Researcher: The target is a bacterial phosphoribosyltransferase domain-containing protein.

Target sequence: MQNFVSRIISCVKTAVFPDKCLCCRSFFNFDGNRPLFNDRNKAAGRNFSECNYFDMLMAQVLCPECRRAFSPVESPFCTACGMIFKSREGEDHMCGTCLDAPMYFSAARAAGIYDQSLMTLVHCFKYQGKLQLVRPLSRLLFHSFLRYWETGYFDLIMPVPLHKKKLRLRGFNQAHLLLKDWPDAAAMLMGGMESIHIKADVLVRKKWTRPQTGLGRKGRISNIKNAFGLTDAFLVRGRRILLVDDVFTTGSTVNECARILMHGGAESVDVLTLARAI

Starting minibinder sequence: MSKKEKKRKKKLRKLLRAADFDLFSAKDMADFLKNNSDDDDDKKKAKKYEKELKDLAKELRDAKKNNNDSKGEIKKAEKLLKKLQKIKREIV

This is the structural model for those sequences.
Amino acid sequence: MQNFVSRIISCVKTAVFPDKCLCCRSFFNFDGNRPLFNDRNKAAGRNFSECNYFDMLMAQVLCPECRRAFSPVESPFCTACGMIFKSREGEDHMCGTCLDAPMYFSAARAAGIYDQSLMTLVHCFKYQGKLQLVRPLSRLLFHSFLRYWETGYFDLIMPVPLHKKKLRLRGFNQAHLLLKDWPDAAAMLMGGMESIHIKADVLVRKKWTRPQTGLGRKGRISNIKNAFGLTDAFLVRGRRILLVDDVFTTGSTVNECARILMHGGAESVDVLTLARAI
Amino acid sequence: MSKKEKKRKKKLRKLLRAADFDLFSAKDMADFLKNNSDDDDDKKKAKKYEKELKDLAKELRDAKKNNNDSKGEIKKAEKLLKKLQKIKREIV
């Protein structure tokens, strides 16, 4: 009796209230009778494999067309900043900009290009509080992590900290939420939680303070550059550290974080983001 | 450590990383298929792969604990990766 009534209620709700695509706003139905994966007769290249995984992850939040509108980051790219080269031939190598002015981080990698559906998903996640995106985006990011690093490579994993004012307005640190599913994901592979050490309270955004000496324009710009700090430099000393954020644009924020960590004695800093701008 | 041993160790670590990548997504895809398809053939396929992936996960964990980078161990890792890739193709 109750299973029958529950099934009827579910059918009525689905028929009356179809899902709305977070990207294009079109109504769509998740239909378990449709093929769940497309194009399985095509060659299983890297591009198709990542797109099929994105398709699956977003099946309940995006319509079929928007699920296909995802561009994974592919080689060749800069071994340091992850800049995607125009030429699609050749191997990864360091770009001219990174050769001229090395960053404080060793490598920055991203799951996808910051465009199309991924851009809209980041906006929904960051500004609209669509917390149903936490798990699928966290799993997408962890899958990208496994592409580039061994699970035991890093001693510490840290989200880029959000300023207290923005945290109060937004209610969460989106970079920290992207790590929420990682302990469970790692447990499947490693049989334990001890090889993933996430610390959100070591790297911090400093409070705004008035200049005590009345610094000039040059002094004020210098003080703004020091927006981050460490609660205890001993915690980062000799450590391999992964920084996590949602989007890599110019890399200036993550580079400043990496500078603070390296000056605190970190062995190395790498960066992983959900998306990167071209 | 000799130059040969260092090269074999690097190759093995790359294979095991690729296996982690494919195992993770394969497990997720099999679980999705099991929980979200109304097709009995899909559910049967998902249960078959869930069992195979559980066995392959144990094999992969053992390989990651093993400090042996012999040619035999590299061949085992290559076979493991091929099995994972086959499962991913069949799920799709």
């Amino acid at each position: 009796m109750q299973n029958f009534v529950s099934r009827i209620i579910s059918c009525v709700k689905t028929a009356v209230f179809p899902d709305k695509c977070l990207c294009c706003r079109s109504f769509f139905n998740f239909d378990g009778n449709r093929p769940l994966f497309n194009d399985r007769n095509k060659a299983a290249g890297r591009n198709f494999s990542e797109c099929n995984y994105f398709d699956m992850l977003m099946a309940q939040v995006l319509c079929p067309e928007c699920r296909r509108a995802f561009s994974p980051v592919e080689s060749p790219f800069c071994t340091a900043c992850g800049m995607i080269f125009k030429s699609r031939e050749g191997e990864d190598h360091m770009c001219g900009t990174c050769l001229d002015a090395p960053m404080y981080f060793s490598a920055a990698r991203a799951a996808g290009i910051y465009d199309q559906s991924l851009m809209t998903l980041v906006h929904c996640f960051k500004y609209q509080g669509k917390l149903q995106l936490v798990r699928p985006l966290s799993r997408l990011l962890f899958h990208s992590f496994l592409r580039y690093w061994e699970t035991g490579y890093f001693d510490l994993i840290m989200p880029v900290p959000l300023h207290k004012k923005k945290l109060r307005l937004r209610g969460f640190n989106q970079a920290h939420l992207l790590l929420k599913d990682w302990p469970d994901a790692a447990a499947m592979l490693m049989g334990g939680m001890e090889s993933i050490h996430i610390k959100a309270d070591v790297l911090v955004r400093k409070k705004w303070t008035r200049p005590q000496t009345g610094l000039g324009r040059k002094g004020r710009i210098s003080n703004i550059k020091n927006a981050f700090g460490l609660t205890d430099a001993f915690l980062v000393r000799g450590r391999r550290i992964l920084l996590v954020d949602d989007v890599f644009t110019t890399g200036s924020t993550v580079n400043e974080c990496a500078r603070i960590l390296m000056h605190g004695g970190a062995e190395s800093v790498d960066v992983l983001t959900l998306a990167r701008a071209i | 450590m000799s130059k040969k041993e260092k090269k074999r160790k690097k190759k093995l670590r790359k294979l095991l990383r690729a296996a982690d990548f494919d195992l993770f997504s394969a497990k997720d895809m099999a679980d999705f298929l099991k929980n979200n398809s109304d097709d009995d053939d899909d559910k049967k396929k998902a249960k078959k792969y869930e069992k195979e992936l559980k066995d392959l996960a144990k094999e992969l964990r053992d390989a990651k604990k093993n400090n042996n980078d012999s040619k035999g161990e590299i061949k085992k890792a290559e076979k493991l990766l091929k099995k994972l890739q086959k499962i991913k193709r069949e799920i799709v």

Modeller: All structures and binding effects here are computed, not measured.

Researcher: The first trial is Phe21Lys. The binder's Phe21 rests against target Glu50, His143, Leu146 and Arg147, and its backbone hydrogen-bonds to His143. Does the mutation undermine what the starting design does well?

Modeller: Yes, predicted binding weakens, so the starting design remains our template, the best design so far. Lysine forms a salt bridge with target Glu50 but loses the backbone hydrogen bond. Its positive charge may sit poorly beside the target's Leu146 and Arg147.

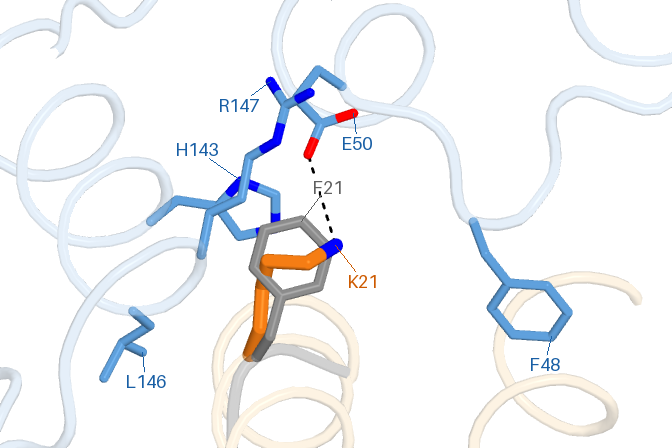
Phe21Lys near target Glu50, His143, Leu146 and Arg147, with the old side chain gray, the new one orange and target residues blue. Here and below, any dashes link polar atoms that lie close in one sampled model; the text counts only contacts that most of the models share.

Researcher: Binder Asp38, in a loop, touches target Gly32 and shares a backbone hydrogen bond with it. Does Asp38Ser impair binding?

Modeller: No, it improves predicted binding and joins the template. Serine switches to target Asn33, hydrogen-bonding through both backbone and side chain. A small, neutral hydroxyl probably suits this polar loop better than a carboxylate.

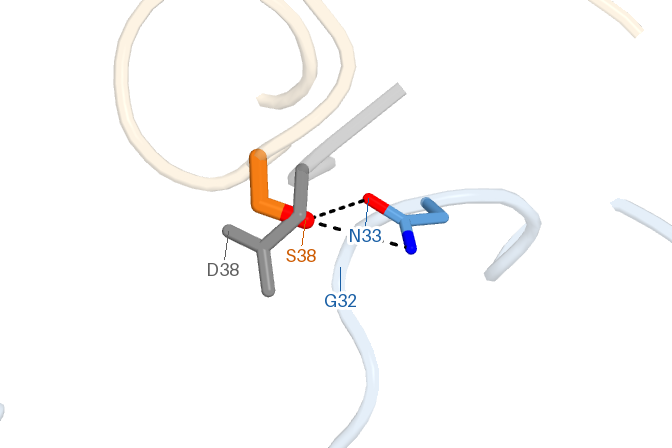
Asp38Ser beside target Gly32 and Asn33.

Researcher: Asp40Lys and Asp55Gly change the binder's second helix, where neither aspartate has a lasting target contact. Do they render the binder less effective?

Modeller: No, it is predicted to be about equally effective, and the template stays. The new residues don't engage the target either, which probably explains the tolerance.

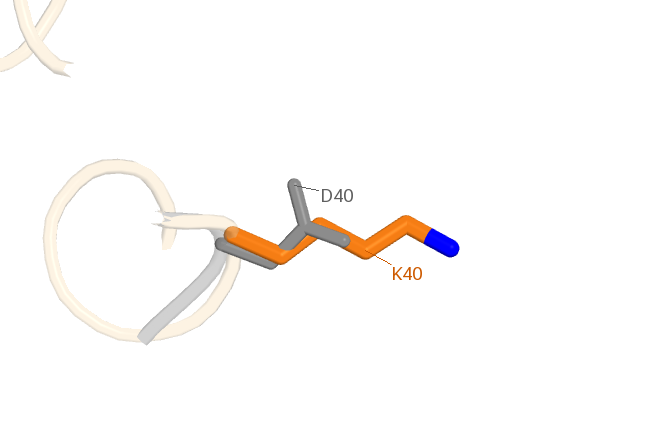
Asp40Lys, with no target residue close enough to draw.

Researcher: Leu23, in the binder's first helix, lies against target Leu189. Suppose Leu23Thr is introduced. What happens to binding?

Modeller: It is predicted to weaken greatly, so leucine stays. Threonine still reaches Leu189, but binder Phe21 loses its contact with target Glu50 and its hydrogen bond to His143, while binder Phe32 leaves target Ala59. A polar, beta-branched residue may unsettle the helix and cover Leu189 less well.

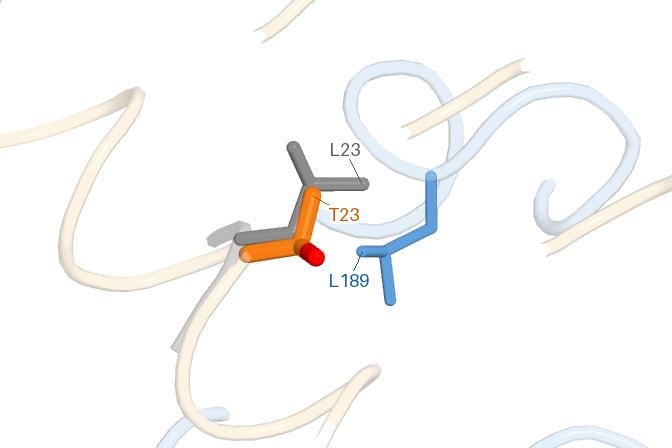
Leu23Thr beside target Leu189.

Researcher: The binder's last residue, Val92, only grazes target Phe48 and Asn52. Does Val92Asp undermine the template?

Modeller: No, it keeps pace in the predictions, though it isn't adopted. Aspartate hydrogen-bonds to target Asn52, while binder Phe24 loses touch with target Tyr53. A bond at an exposed chain end probably adds little.

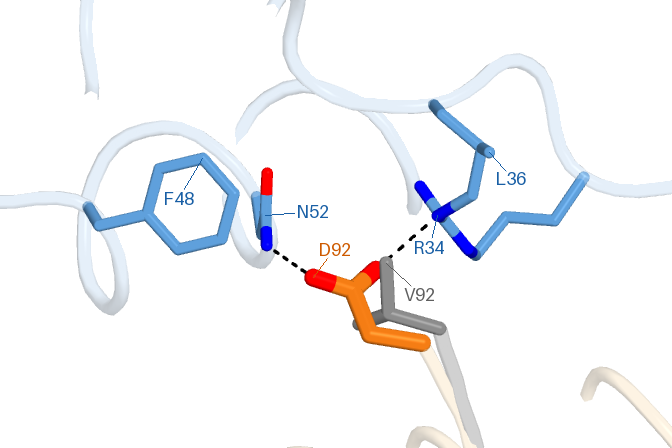
Val92Asp with target Arg34, Leu36, Phe48 and Asn52.

Researcher: Next come Asp28Ser and Leu33Asn, in the first helix. Binder Asp28 contacts target Tyr53, Met56 and Arg139, with a hydrogen bond to the tyrosine and a salt bridge to the arginine. Binder Leu33 brushes target Gly32. Does the pair impair binding?

Modeller: Yes, modelled binding is severely impaired, and neither is kept. Ser28 merely touches Tyr53, Asn33 of the binder finds no stable partner, and binder Phe21 and Phe24 lose contacts. The missing salt bridge and hydrogen bond are plausible causes, but this trial can't separate the mutations.

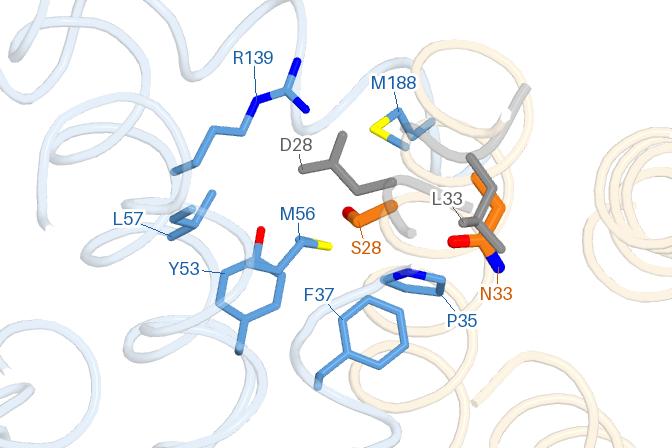
Asp28Ser and Leu33Asn with target Pro35, Phe37, Tyr53, Met56 and Arg139.

Researcher: Leu23Lys and Leu33Met replace the binder leucines that meet target Leu189 and skim Gly32, respectively. Do they render the binder less effective?

Modeller: Yes, far less effective by prediction, so the template stands. The variant can't be placed reliably on the target, leaving no contacts to interpret. A charge beside Leu189 may be unfavorable, consistent with the threonine result, but the methionine could contribute too.

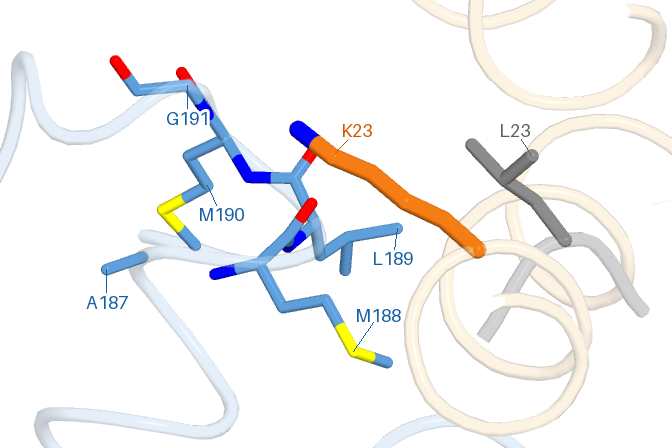
Leu23Lys, overlaid on the template's pose, near target Met188, Leu189 and Met190.

Researcher: Binder Lys27, in the first helix, leans on target Met188 and hydrogen-bonds to its backbone. What would happen with Lys27Glu?

Modeller: Binding is expected to weaken, so lysine remains. Glutamate holds no lasting contact, and binder Phe24 loses target Tyr53 and Met188, although binder Arg61 gains contacts around target Leu189. The likely problem is that a carboxylate can't donate a hydrogen bond to a backbone carbonyl.

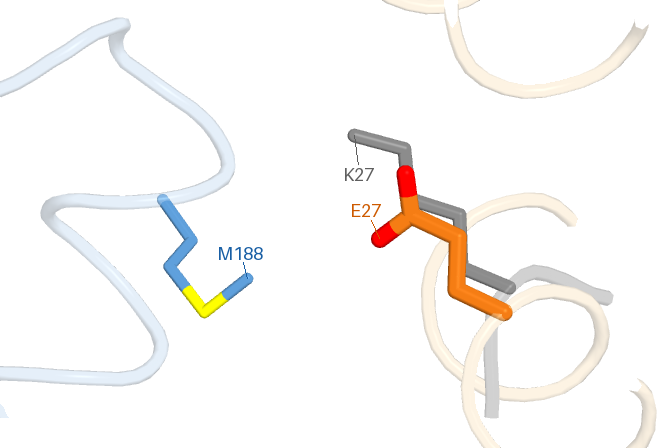
Lys27Glu beside target Met188.

Researcher: Now Phe21Ala comes with Arg61Lys. Binder Phe21 still touches target Glu50, His143, Leu146 and Arg147, while Arg61, in the binder's second helix, touches target Met190. Do they undermine what the template does well?

Modeller: No, they build on it: predicted binding improves, and both enter the template. Ala21 keeps the backbone hydrogen bond to His143 and the contacts with Leu146 and Arg147, while Lys61 has no regular partner. Some contacts elsewhere disappear, but binder Asp22 gains a hydrogen bond to target Ser49, and binder Asp28 a salt bridge to target Arg135. Alanine may let the helix settle differently without the charge lysine brings at position 21, though neither mutation can be credited alone.

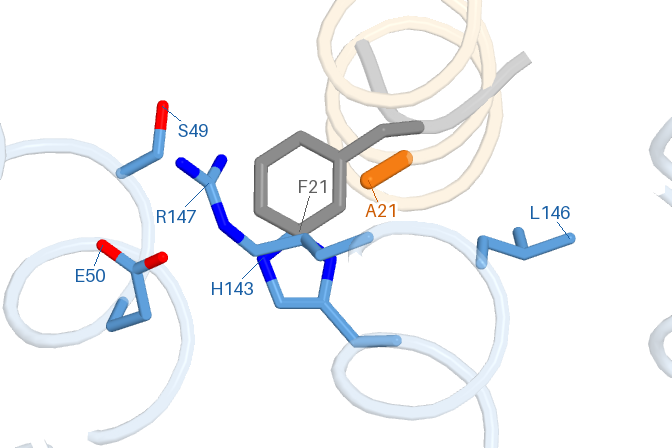
Phe21Ala with target Ser49, Glu50, His143, Leu146 and Arg147.

Researcher: The binder's terminal Val92 now lightly touches target Pro35, Phe37 and Asn52. Does Val92Asn impair binding?

Modeller: No, computed binding is left intact, and the template is unchanged. Asparagine meets target Leu36. Binder Gln85 gains a hydrogen bond to target Ser49, while binder Ala21 loses its bond to target His143, so the changes may offset each other.

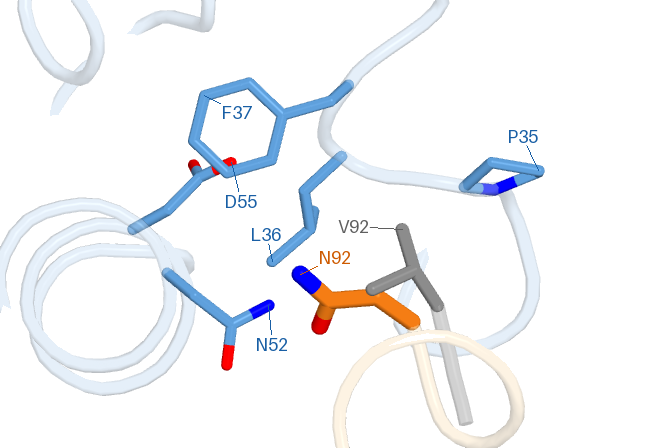
Val92Asn near target Pro35, Leu36, Phe37 and Asn52.

Researcher: Binder Asp28 now pairs with target Arg135 and Arg139, hydrogen-bonds to Tyr53, and touches Met56 and Met188. Does Asp28Met render the binder less effective?

Modeller: Yes, much less effective in the predictions, so aspartate stays. Methionine lies against target Tyr53, Arg139 and Met188 without the salt bridges or hydrogen bond, and binder Phe24 and Lys27 lose packing against Met188. This lone mutation suggests that nonpolar contact can't replace the carboxylate.

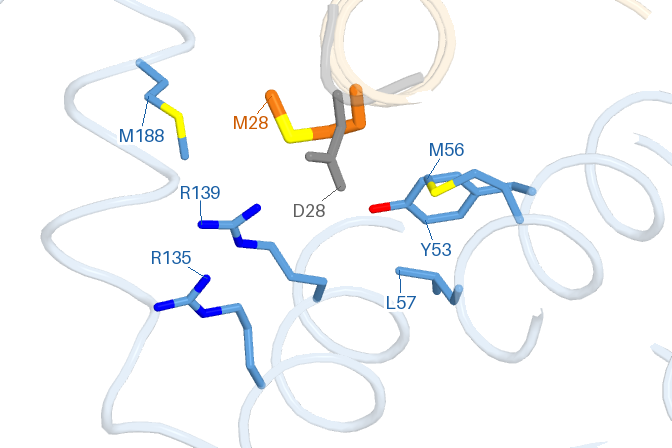
Asp28Met among target Tyr53, Met56, Arg135, Arg139 and Met188.

Researcher: Phe32, late in the binder's first helix, sits against target Phe30 and Met56. Suppose Phe32Trp is introduced. How does binding respond?

Modeller: Little change is predicted, and the template keeps phenylalanine. Tryptophan retains target Met56 and trades Phe30 for Pro35, while binder Asp28 loses touch with Met56. Either aromatic ring seems able to cover this nonpolar patch.

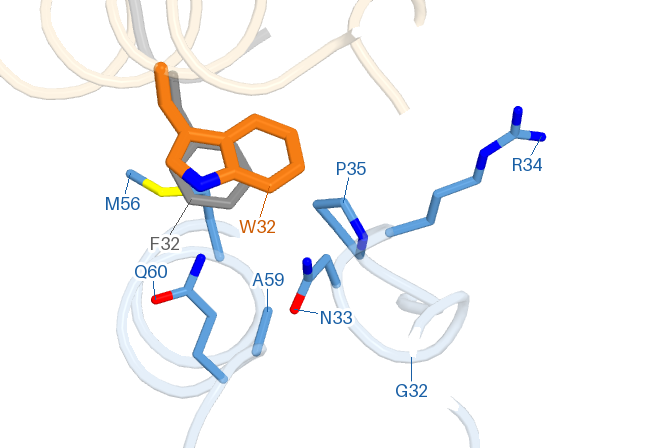
Phe32Trp with target Pro35, Met56, Ala59 and Gln60.

Researcher: The next trial combines Ser37Thr and Asp42Arg. The binder's loop residue Ser37 hydrogen-bonds to target Asn33, which Asp42 in the binder's second helix only just reaches. Do they undermine the template?

Modeller: No, modelled binding keeps pace, and neither is carried forward. Threonine preserves the bond to Asn33, presumably through its hydroxyl. Arginine contacts Asn33 and hydrogen-bonds to the backbone of target Gly32, and binder Ser38 and Lys88 gain backbone hydrogen bonds. The contacts don't explain why no improvement follows.

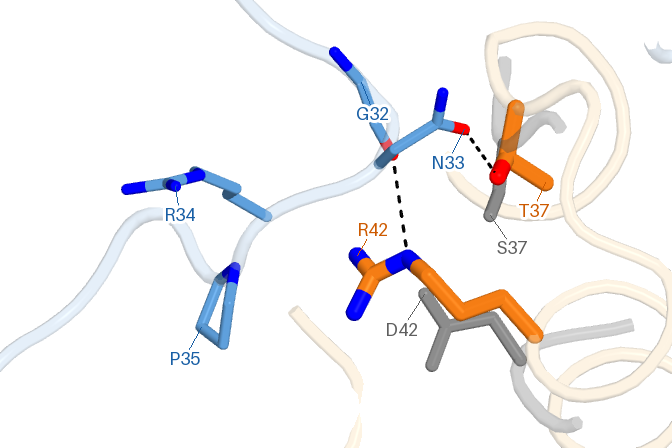
Ser37Thr and Asp42Arg beside target Gly32, Asn33, Arg34 and Pro35.

Researcher: Binder Ser25, in the first helix, touches target Tyr53, and binder Asp28 bonds to that tyrosine and target Arg135 and Arg139. Does Ser25Ala with Asp28Met impair binding?

Modeller: Yes, predicted binding is impaired, and the pair is dropped. Ala25 still touches Tyr53, and Met28 keeps the aspartate's packing but none of its polar bonds, the likely cost. The decline is smaller than with Asp28Met alone, so alanine may compensate partly, perhaps by favoring the helix.

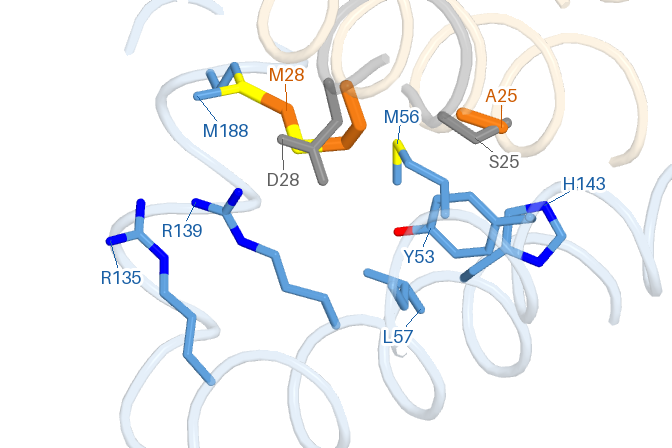
Ser25Ala and Asp28Met with target Tyr53, Met56, Arg135, Arg139 and His143.

Researcher: Now Asp28Met, at that same arginine-facing site, comes with Lys88Leu. Lys88, in the binder's third helix, contacts target Phe48 and Asn52 and hydrogen-bonds to the backbone of Ser49. Do they render the binder less effective?

Modeller: Yes, it is computed to be less effective, so the template holds. Met28 again packs without polar bonds, Leu88 makes no persistent contact, and binder Ala21 loses its hydrogen bond to target His143. Losing the carboxylate probably hurts again, but the contacts don't show why the decline is milder than with Asp28Met alone.

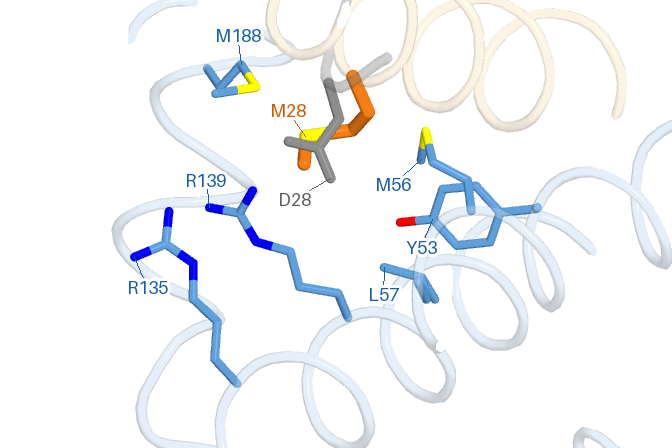
Asp28Met near target Tyr53, Met56, Arg135, Arg139 and Met188.

Researcher: In this template, binder Lys27 rests on target Met188 and hydrogen-bonds to the backbones of Met188 and Leu189. Suppose Lys27Glu is introduced here. What happens?

Modeller: Binding is again predicted to weaken, and lysine is retained. Glutamate only grazes those residues, and binder Asp28 loses its salt bridge to target Arg135. Both trials of this mutation suggest that the target's backbone here needs a hydrogen-bond donor.

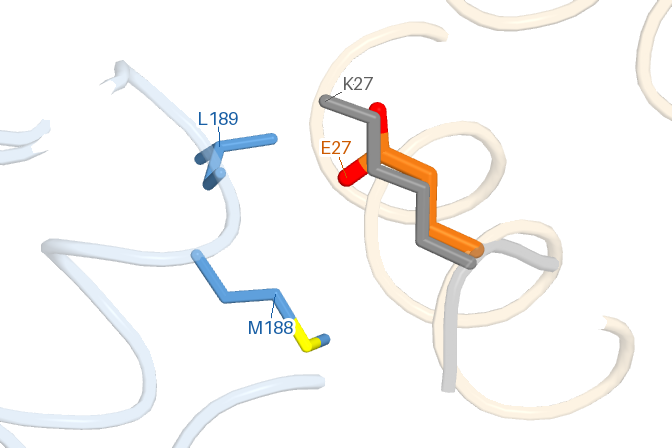
Lys27Glu beside target Met188 and Leu189.

Researcher: Which design is best overall?

Modeller: The template carrying Phe21Ala, Asp38Ser and Arg61Lys, which is predicted to bind far better than the start, with a confidently modelled interface.

Final sequence: MSKKEKKRKKKLRKLLRAADADLFSAKDMADFLKNNSSDDDDKKKAKKYEKELKDLAKELKDAKKNNNDSKGEIKKAEKLLKKLQKIKREIV

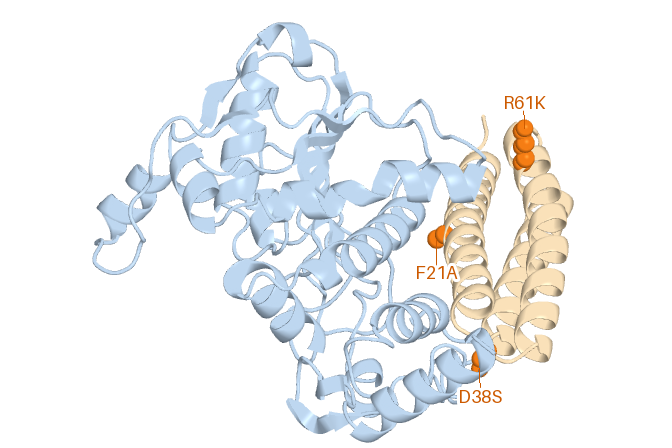
The final complex, with the target pale blue, the binder pale orange and side chains that differ from the start as orange spheres.

Researcher: What does this target want from a binder?

Modeller: The predictions favor an interface carried by the binder's first helix. They prefer aspartate at 28, facing target Tyr53, Arg135 and Arg139; a donor such as lysine at 27 for the backbone of target Met188 and Leu189; and nonpolar leucine at 23 against Leu189. Small alanine suits position 21, at least alongside Lys61, and either phenylalanine or tryptophan serves at 32.

Binder Phe24 fills a largely nonpolar patch around target Phe142 and Leu146, binder Met29 covers target Tyr53 and Met56, and binder Arg13 and Arg17 engage the area around target Glu150, though no trial varies them. Beyond that helix, small hydroxyl residues at 37 and 38 suit the loop facing target Asn33, with Ser37 making the bond in the final model, and binder Lys88 reaches target Ser49.

The predictions argue against removing the carboxylate at 28, or placing glutamate at 27, lysine at 21 or a polar residue at 23. Extra hydrogen bonds from binder positions 42 or 92 bring no clear predicted gain.